Client: The target is a PIN domain-containing protein from Salinisphaera.

Its sequence is: MSNRRAMMLIDTDVVIWATRGDASAVQTVDAIDQPALSIVTVIELMQGARDARELKELERGLDNWGVNVVPINAATGNIARDLIRDHALSDGLLLADALVAATAIHNELTLLSGNRKHFEKIQRLDFQAFMR

The starting minibinder is: RRRRRRRRRFLLLVLRYEMRNLGGLEAFLERARRKLRTMEEAGYEVKEVRVERARRDDEDLYYLFAFIRRR

Structure prediction before any mutation:
Amino acid sequence: MSNRRAMMLIDTDVVIWATRGDASAVQTVDAIDQPALSIVTVIELMQGARDARELKELERGLDNWGVNVVPINAATGNIARDLIRDHALSDGLLLADALVAATAIHNELTLLSGNRKHFEKIQRLDFQAFMR
Amino acid sequence: RRRRRRRRRFLLLVLRYEMRNLGGLEAFLERARRKLRTMEEAGYEVKEVRVERARRDDEDLYYLFAFIRRR
Repeated sequence: MSNRRAMMLIDTDVVIWATRGDASAVQTVDAIDQPALSIVTVIELMQGARDARELKELERGLDNWGVNVVPINAATGNIARDLIRDHALSDGLLLADALVAATAIHNELTLLSGNRKHFEKIQRLDFQAFMR
Repeated sequence: RRRRRRRRRFLLLVLRYEMRNLGGLEAFLERARRKLRTMEEAGYEVKEVRVERARRDDEDLYYLFAFIRRR
């Protein structure tokens, strides 16, 4: 039996769709045995809150969900830099996406995201496309 | 131990709408009801449903917050 506990890193777009009640996103996220978020995704969700009320509810929701939040460290920063070198000019890879991909790569996690354009081109990344 | 806690976890729903007229609120509430009904039909219980109003500049902002969990 593998130590792979079906832990998946869930990208920001999928989380947003689930919080908006998209049935496919809810069911997909709910099926993940060990859901994880990059700290970048947490920050993006917080930036998207329209006011303090929404921010407070978001934080309460993350606590009730009990998702594992994966930090950035020097290794993820170095991987993100390498990804930008390889993909920014050719593919338009942006900072947040590079950090999320680097987090998945460094921690050996499958990344679940609807952003096929950028992530499917990253050979080191174990990528699962979310389709609505 | 930890498995038991995780098995009962809830997902947050946030439905948000910027209002400029009365017809917008009713349309929002109807859309929200349909989404909650869809979740219930898919096997999720819905709890802590709250409708909240915030005022921003010269318009209203409405939220529906809820938690859902597989029944």

Consultant: Every structure and outcome here is a computed prediction rather than a measurement.

Client: The first mutant is Arg6→Leu/Leu12→Tyr/Tyr63→Trp. In the binder, loop residue Arg6 has no lasting contact, Leu12 in strand 1 rests on target Gly61, and Tyr63 in strand 4 hydrogen-bonds to target Asp51 and Glu54. What happens?

Consultant: Computed binding goes down. Tyr12 only grazes target Gly61 and Asn64, and Trp63 loses the hydrogen bonds. The larger rings may fit poorly, though their effects cannot be separated.

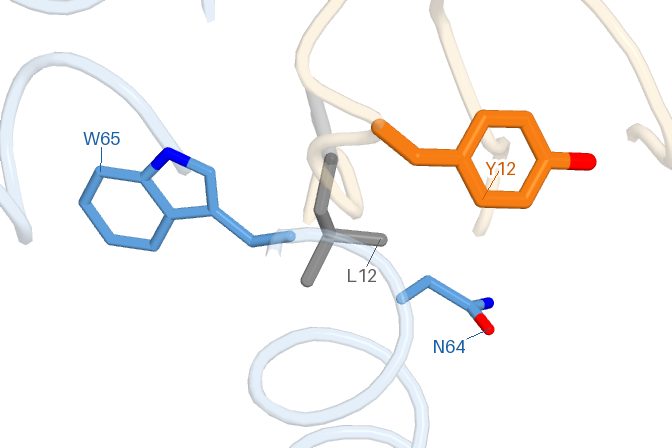
Leu12→Tyr near target Asn64 and Trp65, with the old binder laid onto the new pose, the old side chain gray, the new one orange and target residues blue. These views use one predicted model apiece and draw its polar contacts as dashes; a bond that most other predictions lack is treated as absent in the text.

Client: What about Phe67→Trp? This strand 4 ring lies against target Arg60, Gly61 and Asn64.

Consultant: Computed binding holds steady. Tryptophan covers the same residues, suggesting that this patch accepts a larger aromatic without rewarding it. The starting design stays.

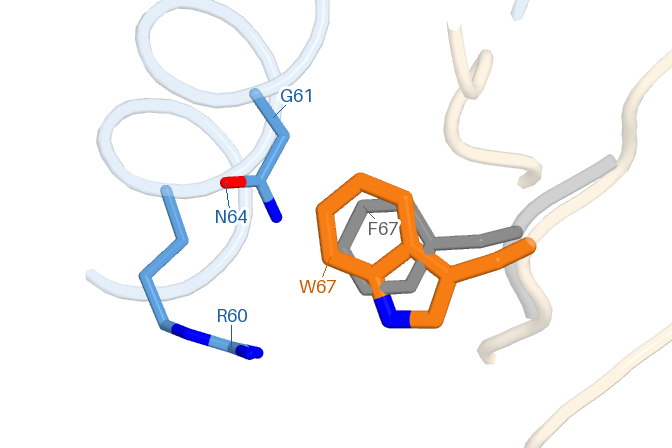
Phe67→Trp beside target Arg60, Gly61 and Asn64.

Client: And Arg6→His/Leu13→Asn/Met39→Gln? Arg6 has no steady partner, Leu13 in strand 1 touches target Thr19, and Met39 in helix 1 meets target Ala23 and Val26.

Consultant: This is expected to hurt badly. No reliable bound arrangement emerges, possibly because polar amides replace side chains that supply hydrophobic packing.

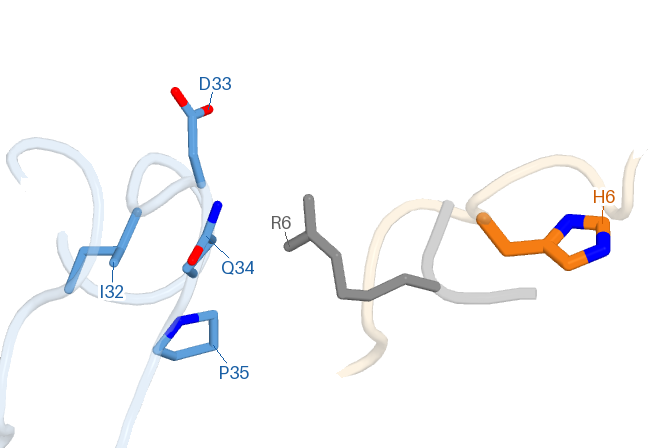
Arg6→His with target Ile32, Asp33, Gln34 and Pro35.

Client: In strand 3, Arg56 hydrogen-bonds to the backbone of target Arg50, close to its positive charge. How does Arg56→Leu fare?

Consultant: It makes little difference to computed binding. Leucine leans on target Arg50, so packing and reduced repulsion may offset the lost hydrogen bond.

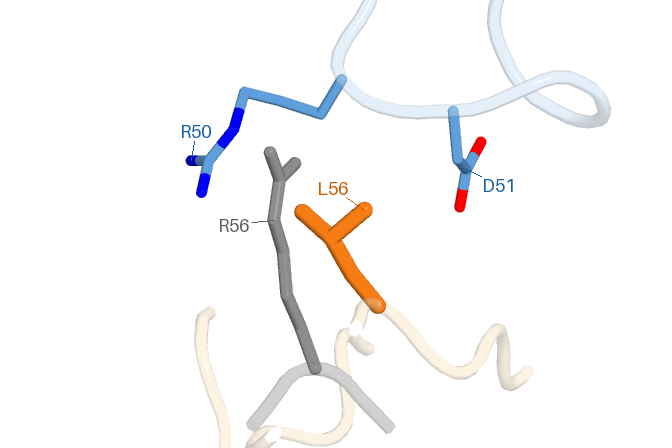
Arg56→Leu near target Arg50 and Asp51.

Client: Next is Leu15→Phe/Tyr63→Asn/Phe67→Leu. Leu15 in strand 1 contacts target Arg20, Tyr63 bonds to target Asp51 and Glu54, and Phe67 covers the target helix around Gly61.

Consultant: Computed binding falls. Phe15 and Leu67 make only glancing contacts, while Asn63 hydrogen-bonds to target Arg50 instead of the acids. Shrinking the strand 4 aromatics plausibly loosens the fit, but no mutation is isolated.

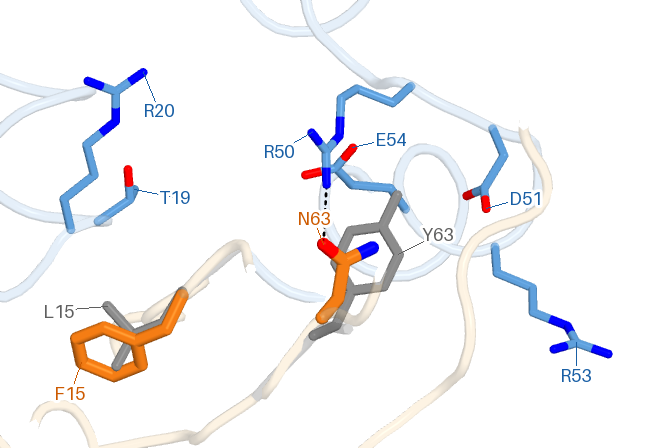
Tyr63→Asn and Leu15→Phe with target Arg20, Arg50, Asp51 and Glu54.

Client: What does Leu12→Gly do, given that the leucine sits on target Gly61?

Consultant: It is expected to hurt. Gly12 merely brushes target Thr19, and binder Phe10 loses its backbone hydrogen bond to target Trp65. Target Gly61 has no side chain, so leucine probably fills the space above it.

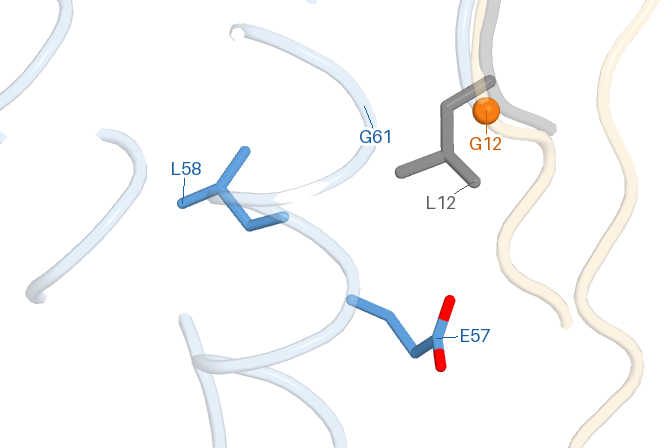
Leu12→Gly with target Glu57, Leu58 and Gly61.

Client: Consider Arg6→Leu/Leu13→Arg/Glu48→Lys. Arg6 lacks a stable contact, Leu13 meets target Thr19, and loop residue Glu48 forms a salt bridge with target Arg60.

Consultant: Computed binding drops sharply, and the binder has no dependable placement. Putting a charge at a packing position could be responsible, as could facing target Arg60 with another positive group.

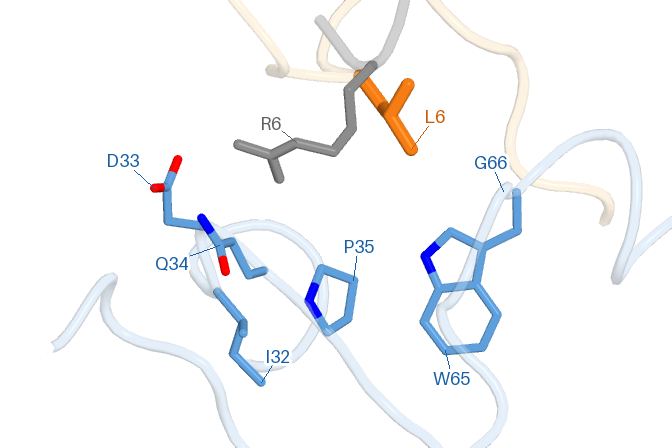
Arg6→Leu, laid onto the earlier design's pose, with target Ile32 to Pro35, Trp65 and Gly66.

Client: How about Tyr63→Arg? The tyrosine lies against target Asp51 and Glu54 and hydrogen-bonds to both.

Consultant: Computed binding goes up, making this the best design so far. Arg63 forms salt bridges with both acids and lies alongside target Arg53. A long, positive side chain seems to suit this acidic spot enough to outweigh the neighbouring like charge.

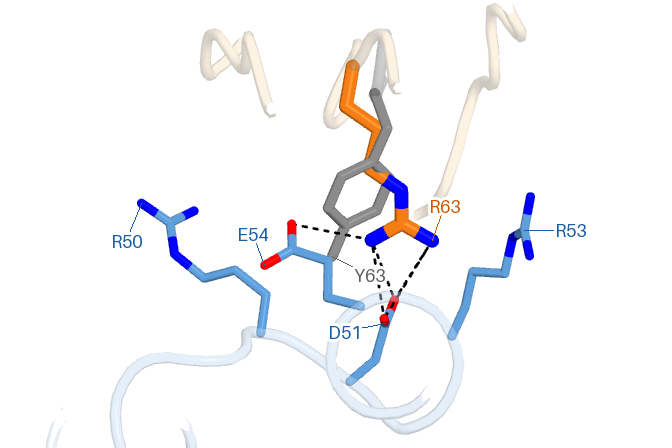
Tyr63→Arg among target Arg50, Asp51, Arg53 and Glu54.

Client: With Arg63 carried forward, what does Ala42→Val do? The alanine, in helix 1, just reaches target Gln27.

Consultant: Computed binding is essentially unchanged, so alanine stays. Valine skims target Ala23 and Gln27, apparently too lightly to matter.

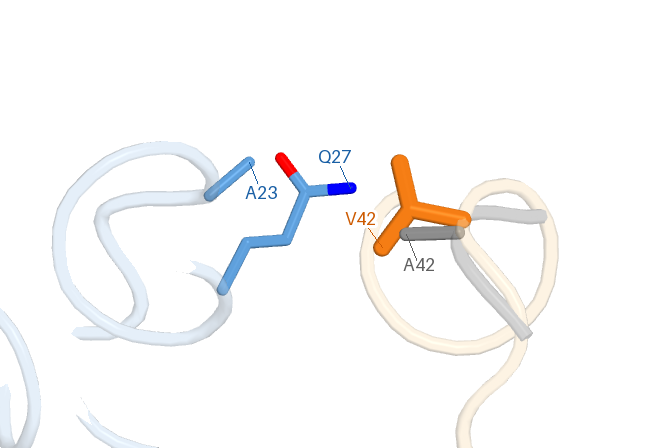
Ala42→Val near target Ala23 and Gln27.

Client: Now Arg2→Gln/Arg16→Ser/Arg50→Trp. Loop residue Arg2 has no regular partner. Arg16 in strand 1 pairs with target Glu54, and binder Arg50 in strand 3 with target Glu57, although both sit near target arginines.

Consultant: Together they lower computed binding. Ser16 hardly reaches target Arg50, and Trp50 rests on target Arg53. The lost salt bridges may be worth more than the relief from repulsion.

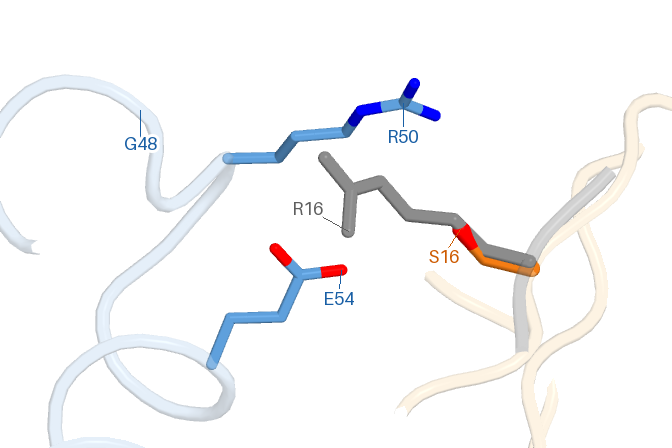
Arg16→Ser with target Gly48, Arg50 and Glu54.

Client: And Arg7→Met/Arg16→Gln/Glu48→Ser? Loop residue Arg7 grazes target Gly66, while Arg16 and Glu48 pair with target Glu54 and Arg60, respectively.

Consultant: The combination is expected to hurt. Gln16 hydrogen-bonds to target Glu54, but Met7 and Ser48 have no steady contacts, and binder Arg63 loses its bridge to that glutamate. Reduced charge pairing is the likely cause.

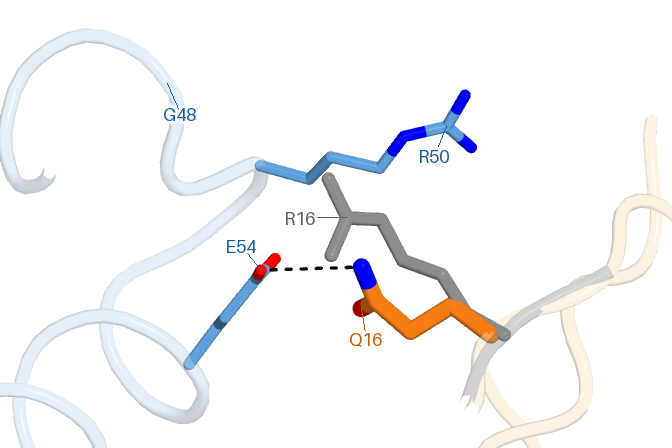
Arg16→Gln with target Gly48, Arg50 and Glu54.

Client: What of Leu13→Glu/Lys35→Arg/Arg70→Glu? Leu13 touches target Thr19, Lys35 in helix 1 rests on target Gly21, and Arg70 in strand 4 pairs with target Asp30.

Consultant: There is a large fall in computed binding, with no trustworthy pose. Glu13 puts charge where a hydrophobic side chain sat, and Glu70 may repel target Asp30. Either could contribute.

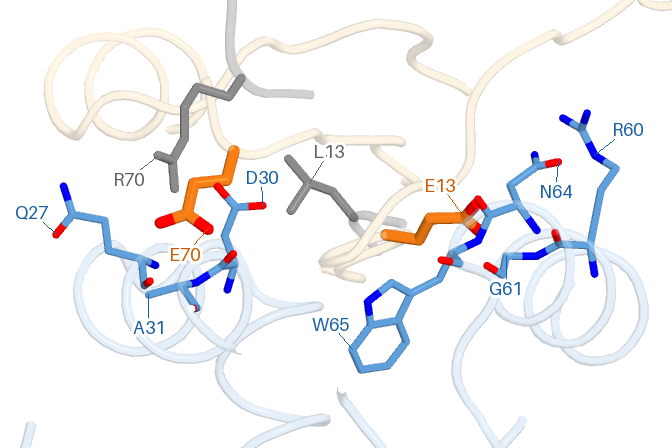
Leu13→Glu and Arg70→Glu, laid onto the earlier design's pose, with target residues including Asp30, Gly61 and Trp65.

Client: Take Phe10→Tyr/Tyr44→Leu/Leu61→Tyr. Loop residue Phe10 shares a backbone hydrogen bond with target Trp65. Tyr44 in strand 2 contacts target Val26 and Gln27 and bonds to Asp30, while Leu61 in strand 4 brushes target Arg50 and Glu54.

Consultant: Computed binding stays about level, and the mutant is not kept. Tyr10 retains the backbone bond, Leu44 meets target Ala23 and Val26, and Tyr61 settles against target Arg50. New packing may balance the lost bond to target Asp30.

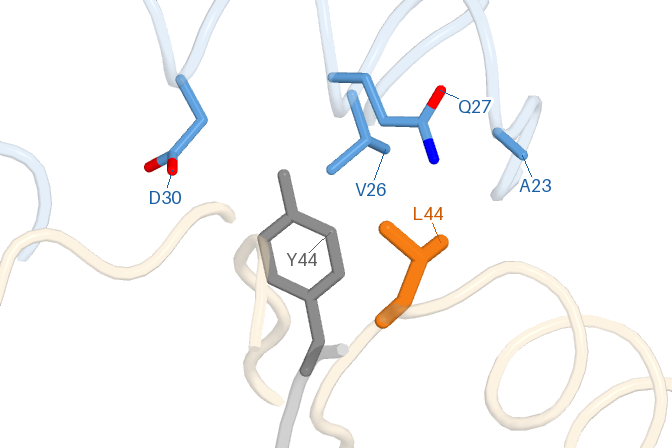
Tyr44→Leu beside target Ala23, Val26, Gln27 and Asp30.

Client: What follows from Arg9→Ile/Leu13→Gly/Met39→Gln? Loop residue Arg9 bonds to the backbone of target Ile32, Leu13 meets target Thr19, and Met39 covers target Ala23 and Val26.

Consultant: Computed binding goes down steeply, and the binder shifts. Ile9, Gly13 and Gln39 hydrogen-bond to the target backbone at Trp65, Thr19 and Gly21, respectively, but binder Leu11 and Leu12 lose packing contacts. The new bonds apparently cannot replace the hydrophobic fit.

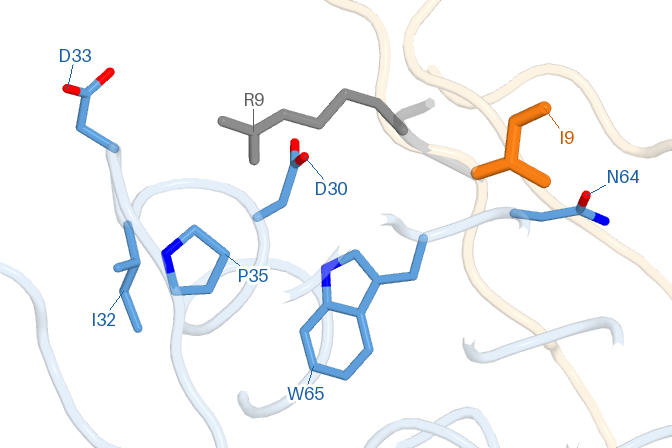
Arg9→Ile with target residues including Ile32, Asn64 and Trp65.

Client: Next is Val14→Ile/Lys35→Ile/Ala42→Val. Val14 in strand 1 shares a backbone hydrogen bond with target Thr19, Lys35 lies on target Gly21, and Ala42 grazes target Gln27.

Consultant: This is expected to help and becomes the best design so far. Ile14 keeps the backbone bond and adds packing against target Glu54, while Ile35 and Val42 keep their predecessors' contacts. Since Ala42→Val alone is neutral, the isoleucines may supply a snugger hydrophobic fit, but neither can be credited individually.

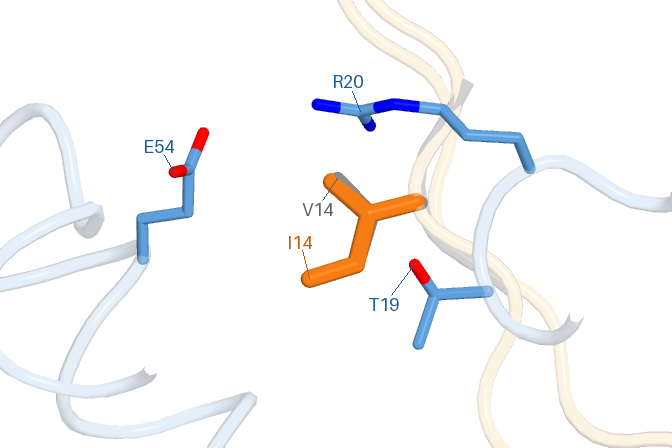
Val14→Ile near target Thr19, Arg20 and Glu54.

Client: With those three carried forward, what about Phe10→Arg? Phe10 holds target Trp65 through the backbone.

Consultant: Computed binding scarcely moves, so phenylalanine remains. Arg10 keeps that bond and adds hydrogen bonds to target Asn64, but its approach to target Arg60 may cancel the benefit.

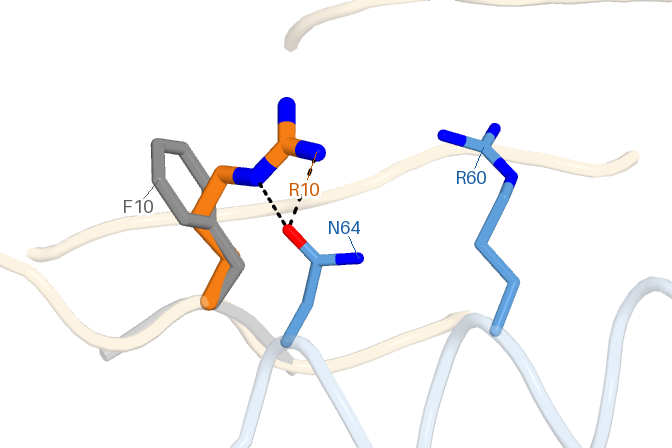
Phe10→Arg beside target Arg60 and Asn64.

Client: And Phe10→Arg/Met39→Leu/Arg70→Pro? Phe10 bonds to target Trp65, Met39 touches target Ala23 and Val26, and Arg70 pairs with target Asp30.

Consultant: Here computed binding declines. Arg10 turns toward target Ile32 and Pro35, Leu39 keeps methionine's partners, and Pro70 loses the salt bridge. That loss, or proline's poor fit in a strand, is a plausible cause, though binder Leu13 also slips off target Thr19.

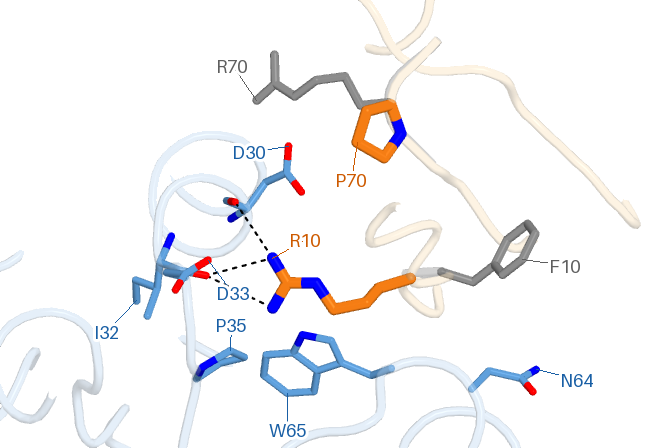
Phe10→Arg and Arg70→Pro with target Asp30, Ile32, Pro35 and Trp65.

Client: How does Leu12→Arg/Glu48→Asp/Glu52→Gln fare? Leu12 sits on target Gly61, Glu48 pairs with target Arg60, and Glu52 in strand 3 pairs with target Arg53.

Consultant: It is expected to hurt severely. Asp48 preserves its salt bridge, but Arg12 and Gln52 only skim their partners. The likely cost is lost hydrophobic cover over target Gly61 together with lost pairing at target Arg53.

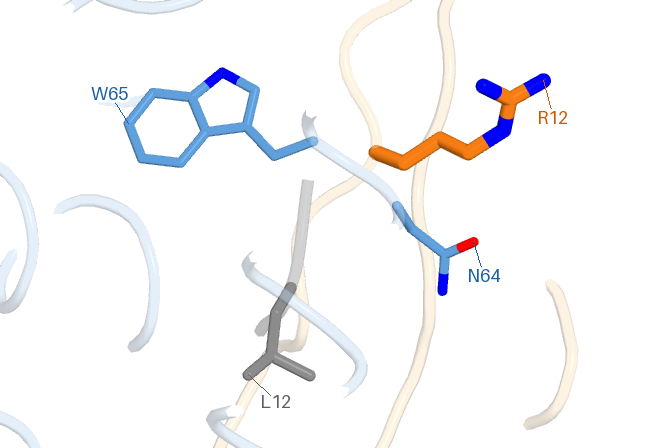
Leu12→Arg near target Asn64 and Trp65, with the old binder laid onto the new pose.

Client: Which design is best overall?

Consultant: The one carrying Val14→Ile/Lys35→Ile/Ala42→Val/Tyr63→Arg. Its computed binding is far above the starting design's, and its interface is confidently predicted.

Its sequence is: RRRRRRRRRFLLLILRYEMRNLGGLEAFLERARRILRTMEEVGYEVKEVRVERARRDDEDLYRLFAFIRRR

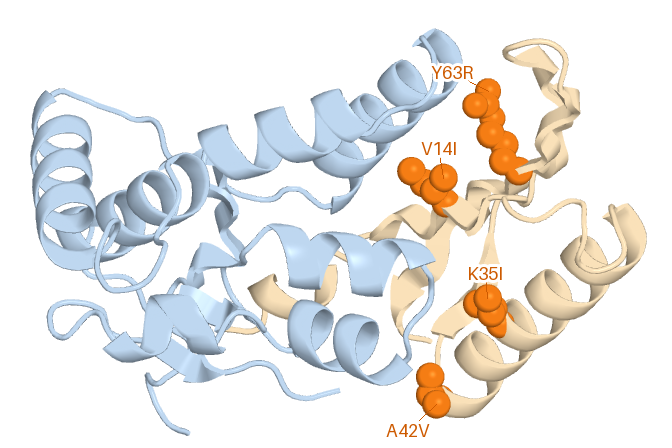
The whole final complex, with the target pale blue, the binder pale orange and side chains that differ from the start as orange spheres.

Client: What does this target want from a binder?

Consultant: The predictions favor hydrophobic packing bordered by matched charges. Binder strand 1 places Leu12 on target Gly61 and Leu13 on target Thr19, with backbone hydrogen bonds from binder positions 10 and 14 on either side. Binder Phe65 and an aromatic at 67 cover the target helix from Arg53 to Asn64, while binder Ile35, Met39 and Tyr44 cover the target from Gly21 to Asp30.

The clearest single gain is arginine at binder position 63, facing target Asp51 and Glu54. The predictions also favor binder Arg16, Arg50 and Arg70 opposite target Glu54, Glu57 and Asp30, and acids at binder positions 48 and 52 opposite target Arg60 and Arg53, although that evidence comes from combined mutations.

They disfavor breaking those pairs or stripping the side chain from binder Leu12, and mutants with tyrosine or arginine there also lose ground. Polar, charged or glycine replacements for binder Leu13 look especially risky: each comes with other mutations, but every such mutant shows a large drop in computed binding.